# Design review of a nanobody against CcdB

The nanobody covered a surface of the Reyranella toxin CcdB that included a largely hydrophobic face of the C-terminal helix and the strands and loops beside it.

Target sequence: MQLEVFANPLPRARRAFPYVVVLQSDISVQGSERIITFLAARSQVASVVGRLTPIVEFAGKEFVVLMPWMTSVPVSELRTPVADLRGFRDRIVDAIDWLFLDI

Starting nanobody: QVQLVETGGGLVQAGGSLRLSCVASGGTSSIVVTGWFRQAPGKERDFVAGIGRYFPSTYYQDSVKGRFTISRDNAKNTVYLQMNSLKPEDTAVYYCKALVANLGDRPGPDHVWGRGTLVTVSS

Here is the predicted structure of the unmutated complex.
């Protein structure tokens, strides 16, 4: 499940953020919640992309990873993965590291 | 809510070693990164080392590379900082910090700090 993309299960802001990516590792997928963050289509984002908001690609489109918006959702809401971002692992981990440093 | 408690600080001679422990309690599965910062008297809090909970990554401030090692034991909810070849410049209060995913769908993670543990390196 880690680095897999799902349809955004949260009704709030689903139009602006159609997808989520799972950050929680497969080895520790215990309990009923999963740590996620939101994806927004690059074409719908007017602001500057930075280290906290890396760009990824799937299905021929670019998406911005909104790392500062990370949260958790019930695992039951994460049904069928629509994409895999394992090829962007380093970029995603870098954004998490920058968020932790709070620089 | 996540709480962090540091132990292992103390007085040590230059060239010596210490091992710091950071024990987490509360919703520890929500922790994304844990690490260490330090604050010397009259200075700003400075990054030392970090370790990802869900990614196999460690990272270090340049001044401690090769001397300090960060590790974790998830079964004990504990992150360790092994400090070798200590120098007087390493004297500081060492703080554990965690990046914690927000529960209940609020946007943004929490930044959680421990109370700190004093490390004194005498010359």
């Amino acid at each position: 499940m880690q680095l897999e993309v799902f349809a955004n299960p949260l009704p709030r802001a689903r139009r602006a953020f159609p997808y989520v990516v799972v950050l929680q590792s497969d080895i520790s997928v215990q309990g009923s919640e999963r740590i996620i963050t939101f994806l927004a289509a690059r074409s719908q984002v007017a602001s500057v992309v930075g280290r906290l908001t890396p760009i990824v690609e799937f299905a021929g489109k670019e998406f911005v990873v909104l790392m500062p918006w990370m949260t958790s959702v019930p695992v039951s809401e994460l049904r069928t993965p629509v994409a895999d971002l394992r090829g962007f692992r380093d970029r995603i981990v870098d954004a998490i590291d920058w968020l932790f440093l709070d620089i | 809510q996540v709480q962090l408690v540091e132990t292992g600080g103390g007085l040590v001679q230059a060239g010596g070693s210490l091992r710091l422990s950071c024990v987490a309690s509360g919703g520890t599965s929500s922790i994304v990164v844990t690490g260490w910062f330090r604050q010397a008297p009259g200075k700003e809090r400075d990054f030392v080392a970090g370790i990802g909970r869900y990614f196999p990554s460690t990272y270090y401030q340049d001044s401690v590379k090769g001397r300090f090692t960060i590790s974790r034991d998830n079964a004990k909810n504990t992150v360790y900082l092994q400090m070798n070849s200590l120098k007087p410049e390493d004297t500081a209060v060492y703080y554990c910090k965690a990046l914690v995913a927000n529960l209940g769908d609020r946007p943004g993670p929490d930044h959680v700090w421990g109370r700190g543990t004093l490390v004194t390196v005498s010359s």

All structures and binding outcomes here were computed, and none was measured. Numbering is sequential along each chain rather than by an antibody scheme. Target residues are introduced with "CcdB"; all others belong to the nanobody.

## 1. P109F

P109, in CDR3, rested against CcdB P68, M70 and L99. The predicted call on replacing it with phenylalanine was enhanced binding, and this variant became the incumbent.

F109 touched CcdB P68 and L99. Nearby, P107 gained contact with CcdB F38 and T71, while P56 reached CcdB R89 and N102 lost a backbone hydrogen bond to CcdB S72. The benefit may have come partly from the loop settling differently.

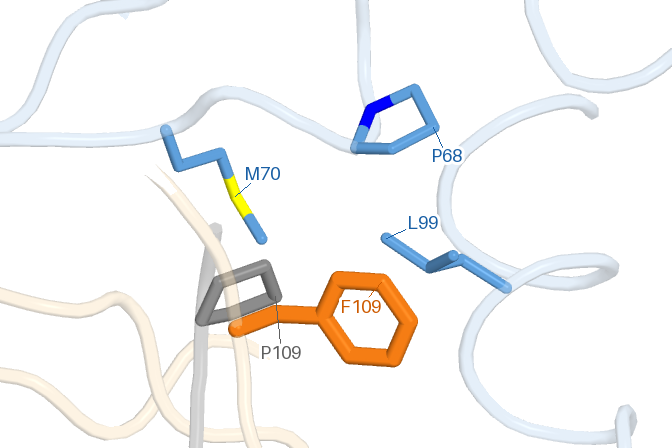
P109F beside CcdB P68, M70 and L99, with the old side chain gray, the new one orange and target residues blue. Throughout, dashed lines are the polar contacts of just the one model drawn; only those that persist from model to model count as bonds in the text.

## 2. F109L

Leucine replaced F109, whose ring lay against CcdB P68 and L99. What followed was a predicted impairment of binding, so phenylalanine stayed.

Leucine reached both residues and CcdB M70, but H111 lost its hydrogen bond to the CcdB L99 backbone, and P56 left CcdB R89. These indirect losses may have mattered more than local packing.

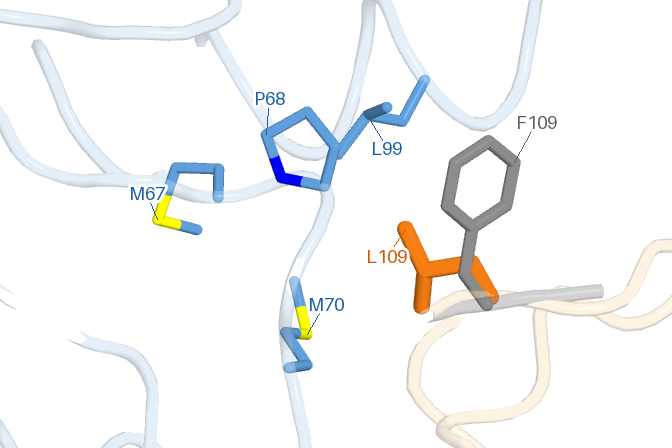
F109L beside CcdB M67, P68, M70 and L99.

## 3. F55L and F109K

This variant put leucine at F55, which sat among CcdB Q2, L3, R89, V93 and I96, and lysine at F109, next to CcdB P68 and L99. Checked in silico, it looked like a large downgrade and was dropped.

L55, in CDR2, no longer reached CcdB R89 or I96. K109 found no stable contact, and H111 lost its hydrogen bond. A charge beside a nonpolar patch was a plausible cause, although this variant could not separate the two changes.

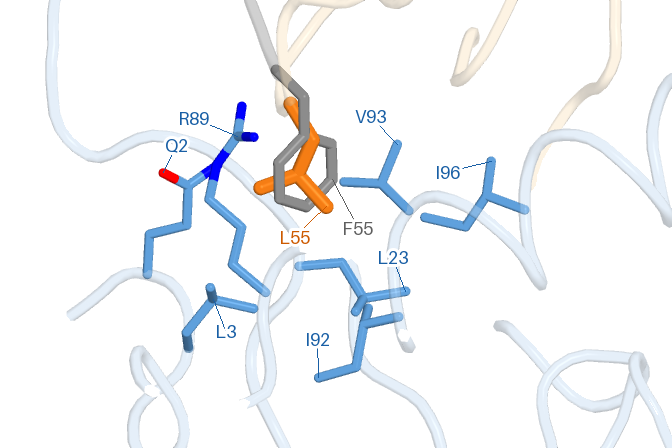
F55L among CcdB Q2, L3, R89, V93 and I96.

## 4. G104L and H111F

Two CDR3 residues gave way to hydrophobic ones: G104, whose backbone hydrogen-bonded to CcdB T71 and S72, and H111, which bonded to the CcdB L99 backbone. Taken together, the changes appeared to disfavor predicted binding, and neither was kept.

L104 reached CcdB L10 and V73 but lost the bond to CcdB S72. F111 lay against CcdB L99, F100 and D102 without histidine's hydrogen bond. The added packing perhaps failed to repay the lost polar contacts.

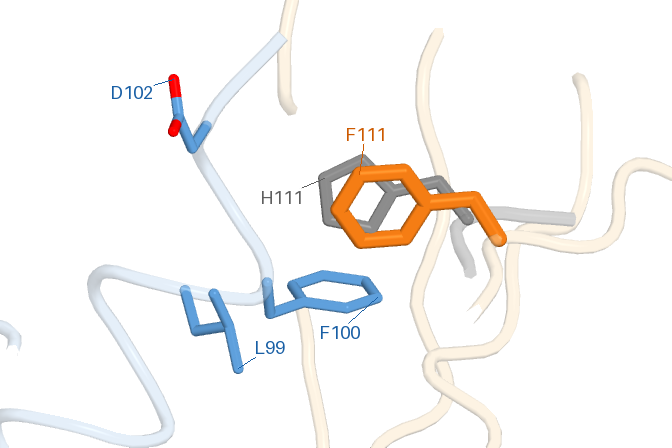
H111F beside CcdB L99, F100 and D102.

## 5. Y54H

Y54, in CDR2, touched CcdB Q24, S25 and I35, and its backbone bonded to CcdB Q2. After the change to histidine, the nanobody was predicted to bind about as before, and the incumbent stood.

H54 kept those contacts and added a hydrogen bond to the CcdB S25 backbone, while A101 lost touch with CcdB I35. Gain and loss may have cancelled.

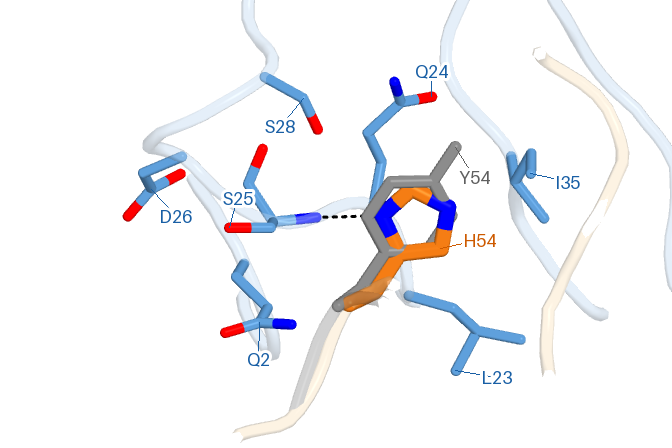
Y54H near CcdB Q2, Q24, S25 and I35.

## 6. D105G

Glycine replaced D105, a CDR3 residue that formed a salt bridge with CcdB R12. The prediction was enhanced binding, and D105G joined P109F in the incumbent.

The salt bridge disappeared, but the G105 backbone bonded to CcdB T71 and to the CcdB S72 backbone. R106 also gained a backbone bond to CcdB T71 as G104 lost one. Glycine's flexibility probably let the loop fit this strand more closely.

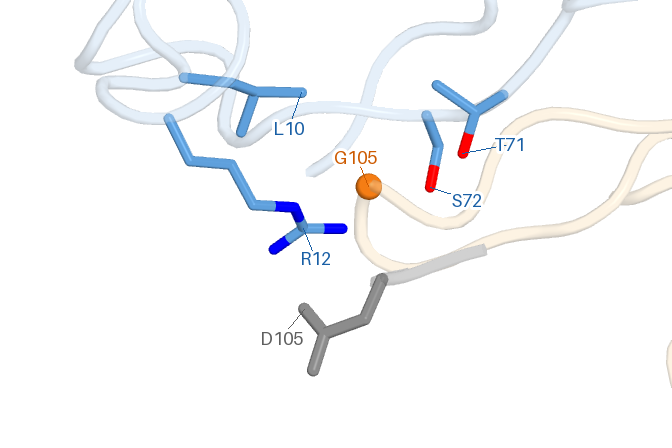
D105G near CcdB L10, R12, T71 and S72.

## 7. S57Y and L99F

Aromatic rings replaced S57 in CDR2, which grazed CcdB V93, and L99 in CDR3, which met CcdB L99 and F100. A severe impairment of predicted binding followed, and the variant was discarded.

It could not be placed reliably on the target, so its contacts were unknown. Either larger side chain might have crowded the helix.

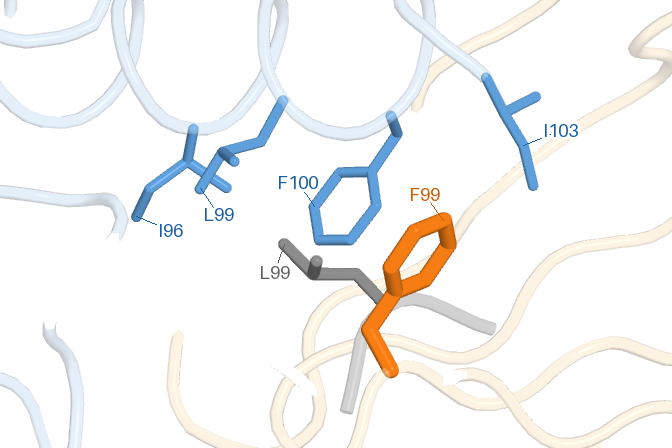
The nanobody's L99F beside CcdB I96, L99, F100 and I103.

## 8. F55L

Leucine alone now replaced F55, amid CcdB Q2, L3, R89, V93 and I96. In silico, this looked like a wash, and F55 remained.

L55 gave up CcdB R89 and I96, while the P56 backbone gained a hydrogen bond to CcdB R89, perhaps in compensation. This pointed to F109K as the likelier liability in variant 3, though the incumbent had since changed.

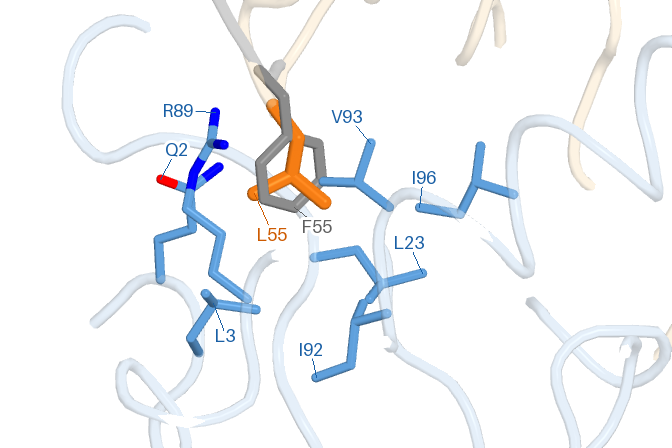
F55L among CcdB Q2, L3, R89, V93 and I96.

## 9. L103I and G108S

In CDR3, isoleucine replaced L103, which brushed CcdB I35, T71 and S72, and serine replaced G108, which bonded backbone to backbone with CcdB M70. As a pair, they appeared to strongly disfavor binding in the model and were rejected.

No dependable bound arrangement emerged. Branching near the backbone at 103, or any side chain at 108, could have disturbed the loop's shape.

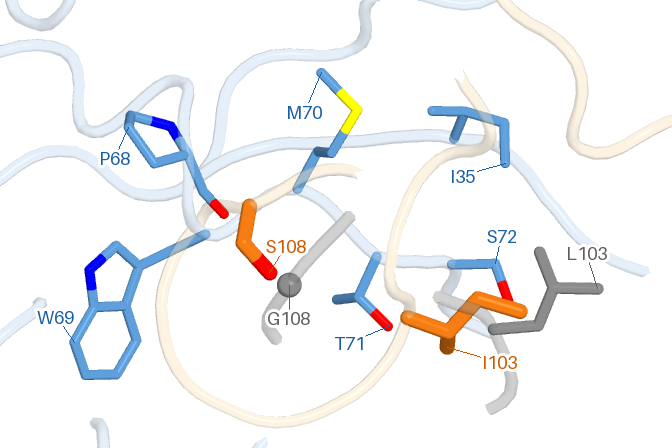
L103I and G108S laid onto the incumbent's pose, near CcdB I35, M70, T71 and S72.

## 10. F109M

In this incumbent, F109 contacted CcdB P68, M70 and L99. After the change to methionine, the nanobody was expected to bind more loosely, so F109 was retained.

M109 touched the same residues, and V32 gained CcdB M70 and I96. However, F37 left CcdB L101 and H111 lost its hydrogen bond. As with leucine, the cost may have arisen elsewhere in the interface.

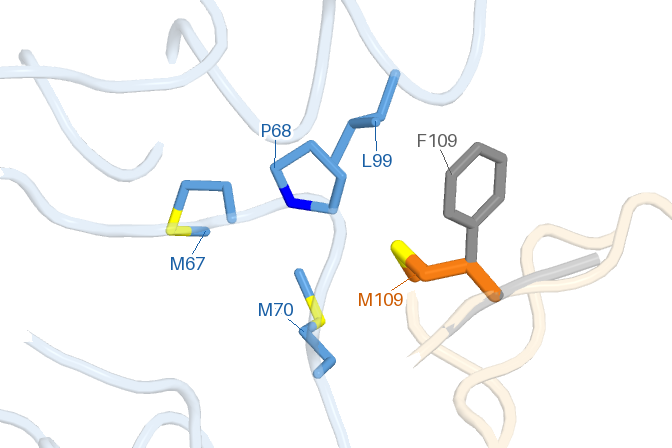
F109M beside CcdB M67, P68, M70 and L99.

## 11. Y54H and Y59H

Histidines replaced two CDR2 tyrosines: Y54, which contacted CcdB Q2, L23, Q24, S25 and I35, and Y59, which lay against CcdB D97 and hydrogen-bonded to it. The computed call was enhanced binding, and both entered the incumbent.

H54 bonded to the CcdB S25 backbone but left CcdB L23 and I35, while H59 preserved both interactions with CcdB D97. Since Y54H alone had been neutral earlier, the gain may have reflected histidine suiting the aspartate better, or the two changes acting together.

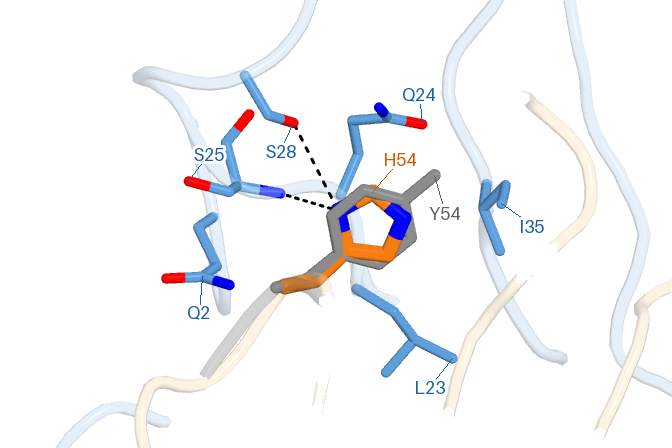
Y54H near CcdB Q2, L23, Q24, S25 and I35.

## 12. R106G

Glycine took the place of R106, in CDR3, whose backbone bonded to CcdB T71. The modelled consequence was impaired binding, and arginine stayed.

G106 lost that bond and only skimmed CcdB T71. Extra flexibility here probably made the backbone harder to hold in position.

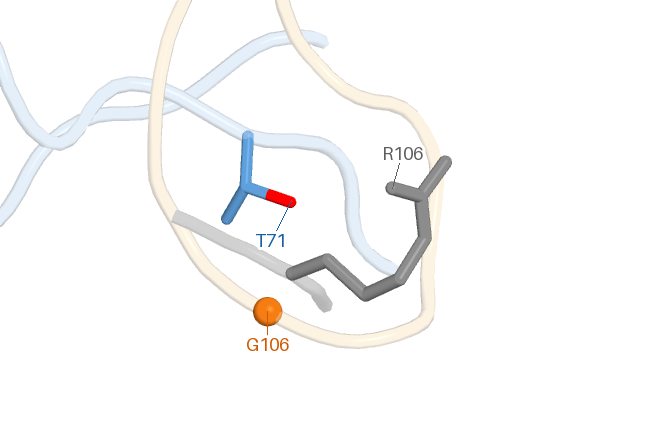
R106G beside CcdB T71.

## 13. F109Q

Polar glutamine replaced F109 against CcdB P68, M70 and L99. Checked computationally, it looked like an even trade, and the incumbent was unchanged.

Q109 kept the same partners, and no contacts shifted elsewhere. An aromatic ring was apparently dispensable in this background.

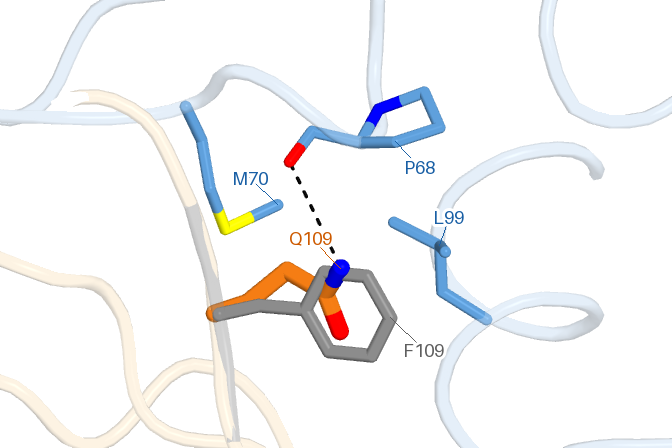
F109Q beside CcdB P68, M70 and L99.

## 14. N102G and L103R

In CDR3, N102 bonded through its backbone to CcdB T71, and L103 leaned on CcdB S72. Taken together, glycine and arginine at these positions appeared neutral for predicted binding and were not adopted.

G102 added backbone bonds with CcdB M70 and S72, whereas R103 made only glancing contact and P107 left CcdB F38. Better backbone pairing may have offset poorer packing.

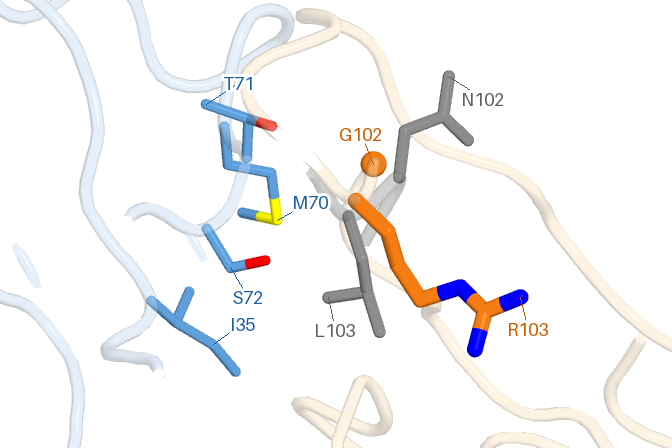
N102G and L103R near CcdB I35, M70, T71 and S72.

## 15. F55S and L99P

Serine replaced F55, among CcdB Q2, L3, R89, V93 and I96, and proline replaced L99, against CcdB L99 and F100. Afterward, the nanobody was predicted to bind far more loosely, and the incumbent held.

S55 retained only CcdB V93, and P99 only CcdB F100. Stripping hydrophobic cover from two parts of the helix was the likely cause, and proline may also have distorted CDR3. Neither change could be blamed alone.

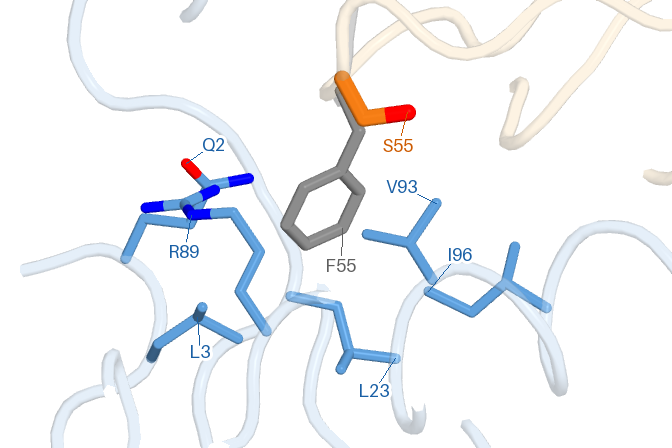
F55S among CcdB Q2, L3, R89, V93 and I96.

## 16. T28I and F109V

Isoleucine replaced T28, a CDR1 residue without lasting target contact, and valine replaced F109 beside CcdB P68, M70 and L99. The predicted call was essentially no effect on binding, and neither was carried forward.

I28 remained unengaged. V109 lost CcdB P68, V32 gained CcdB M70, and H111 lost its hydrogen bond. That bond had also vanished with leucine and methionine, so the contacts did not fully explain the preferences at 109.

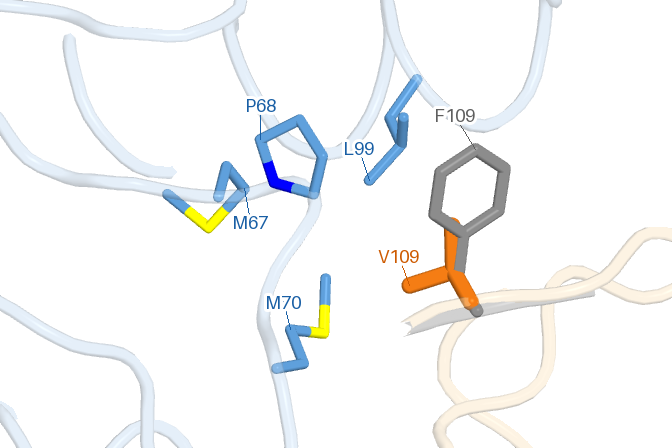
F109V beside CcdB M67, P68, M70 and L99.

## 17. R106N

Asparagine replaced R106, whose backbone bonded to CcdB T71. No net effect on predicted binding followed, and R106 was kept.

N106 preserved the bond that glycine had lost, suggesting that this position depended on backbone shape more than on arginine's charge.

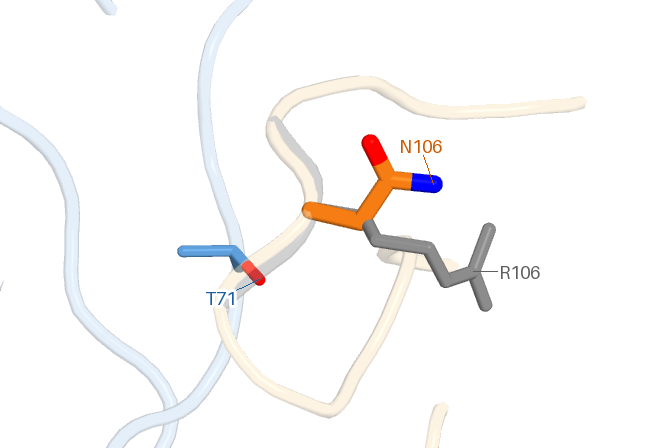
R106N beside CcdB T71.

## The resulting design

The best design was variant 11, carrying Y54H, Y59H, D105G and P109F. It was predicted to bind far better than the starting nanobody, with a confidently modelled interface.

Final sequence: QVQLVETGGGLVQAGGSLRLSCVASGGTSSIVVTGWFRQAPGKERDFVAGIGRHFPSTHYQDSVKGRFTISRDNAKNTVYLQMNSLKPEDTAVYYCKALVANLGGRPGFDHVWGRGTLVTVSS

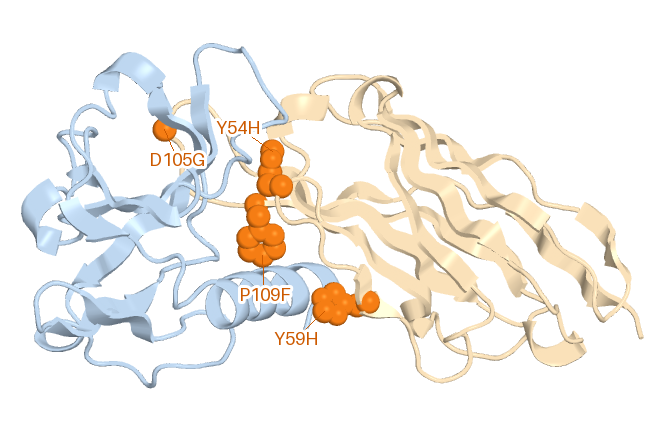
The final complex, with CcdB pale blue, the nanobody pale orange and side chains that differ from the start as orange spheres.

## What CcdB wanted from a binder

The predictions favored hydrophobic cover over the C-terminal helix. V33, F37, F47, K97 and L99 surrounded CcdB F100, though only L99 was varied. Position 55 accepted phenylalanine or leucine, and histidines at 54 and 59 were favored together, hydrogen-bonding to CcdB S25 and D97.

Along CcdB M70 to S72, the predictions favored backbone hydrogen bonds from CDR3, with glycine at 105 even at the cost of a salt bridge, and arginine or asparagine at 106. At 109, phenylalanine beat proline, leucine and methionine, while glutamine, and valine alongside T28I, matched it in a later background.

They argued against glycine at 106 and probably lysine at 109. The pairs G104L with H111F, S57Y with L99F, L103I with G108S, and F55S with L99P were also disfavored, although their individual costs were not separated.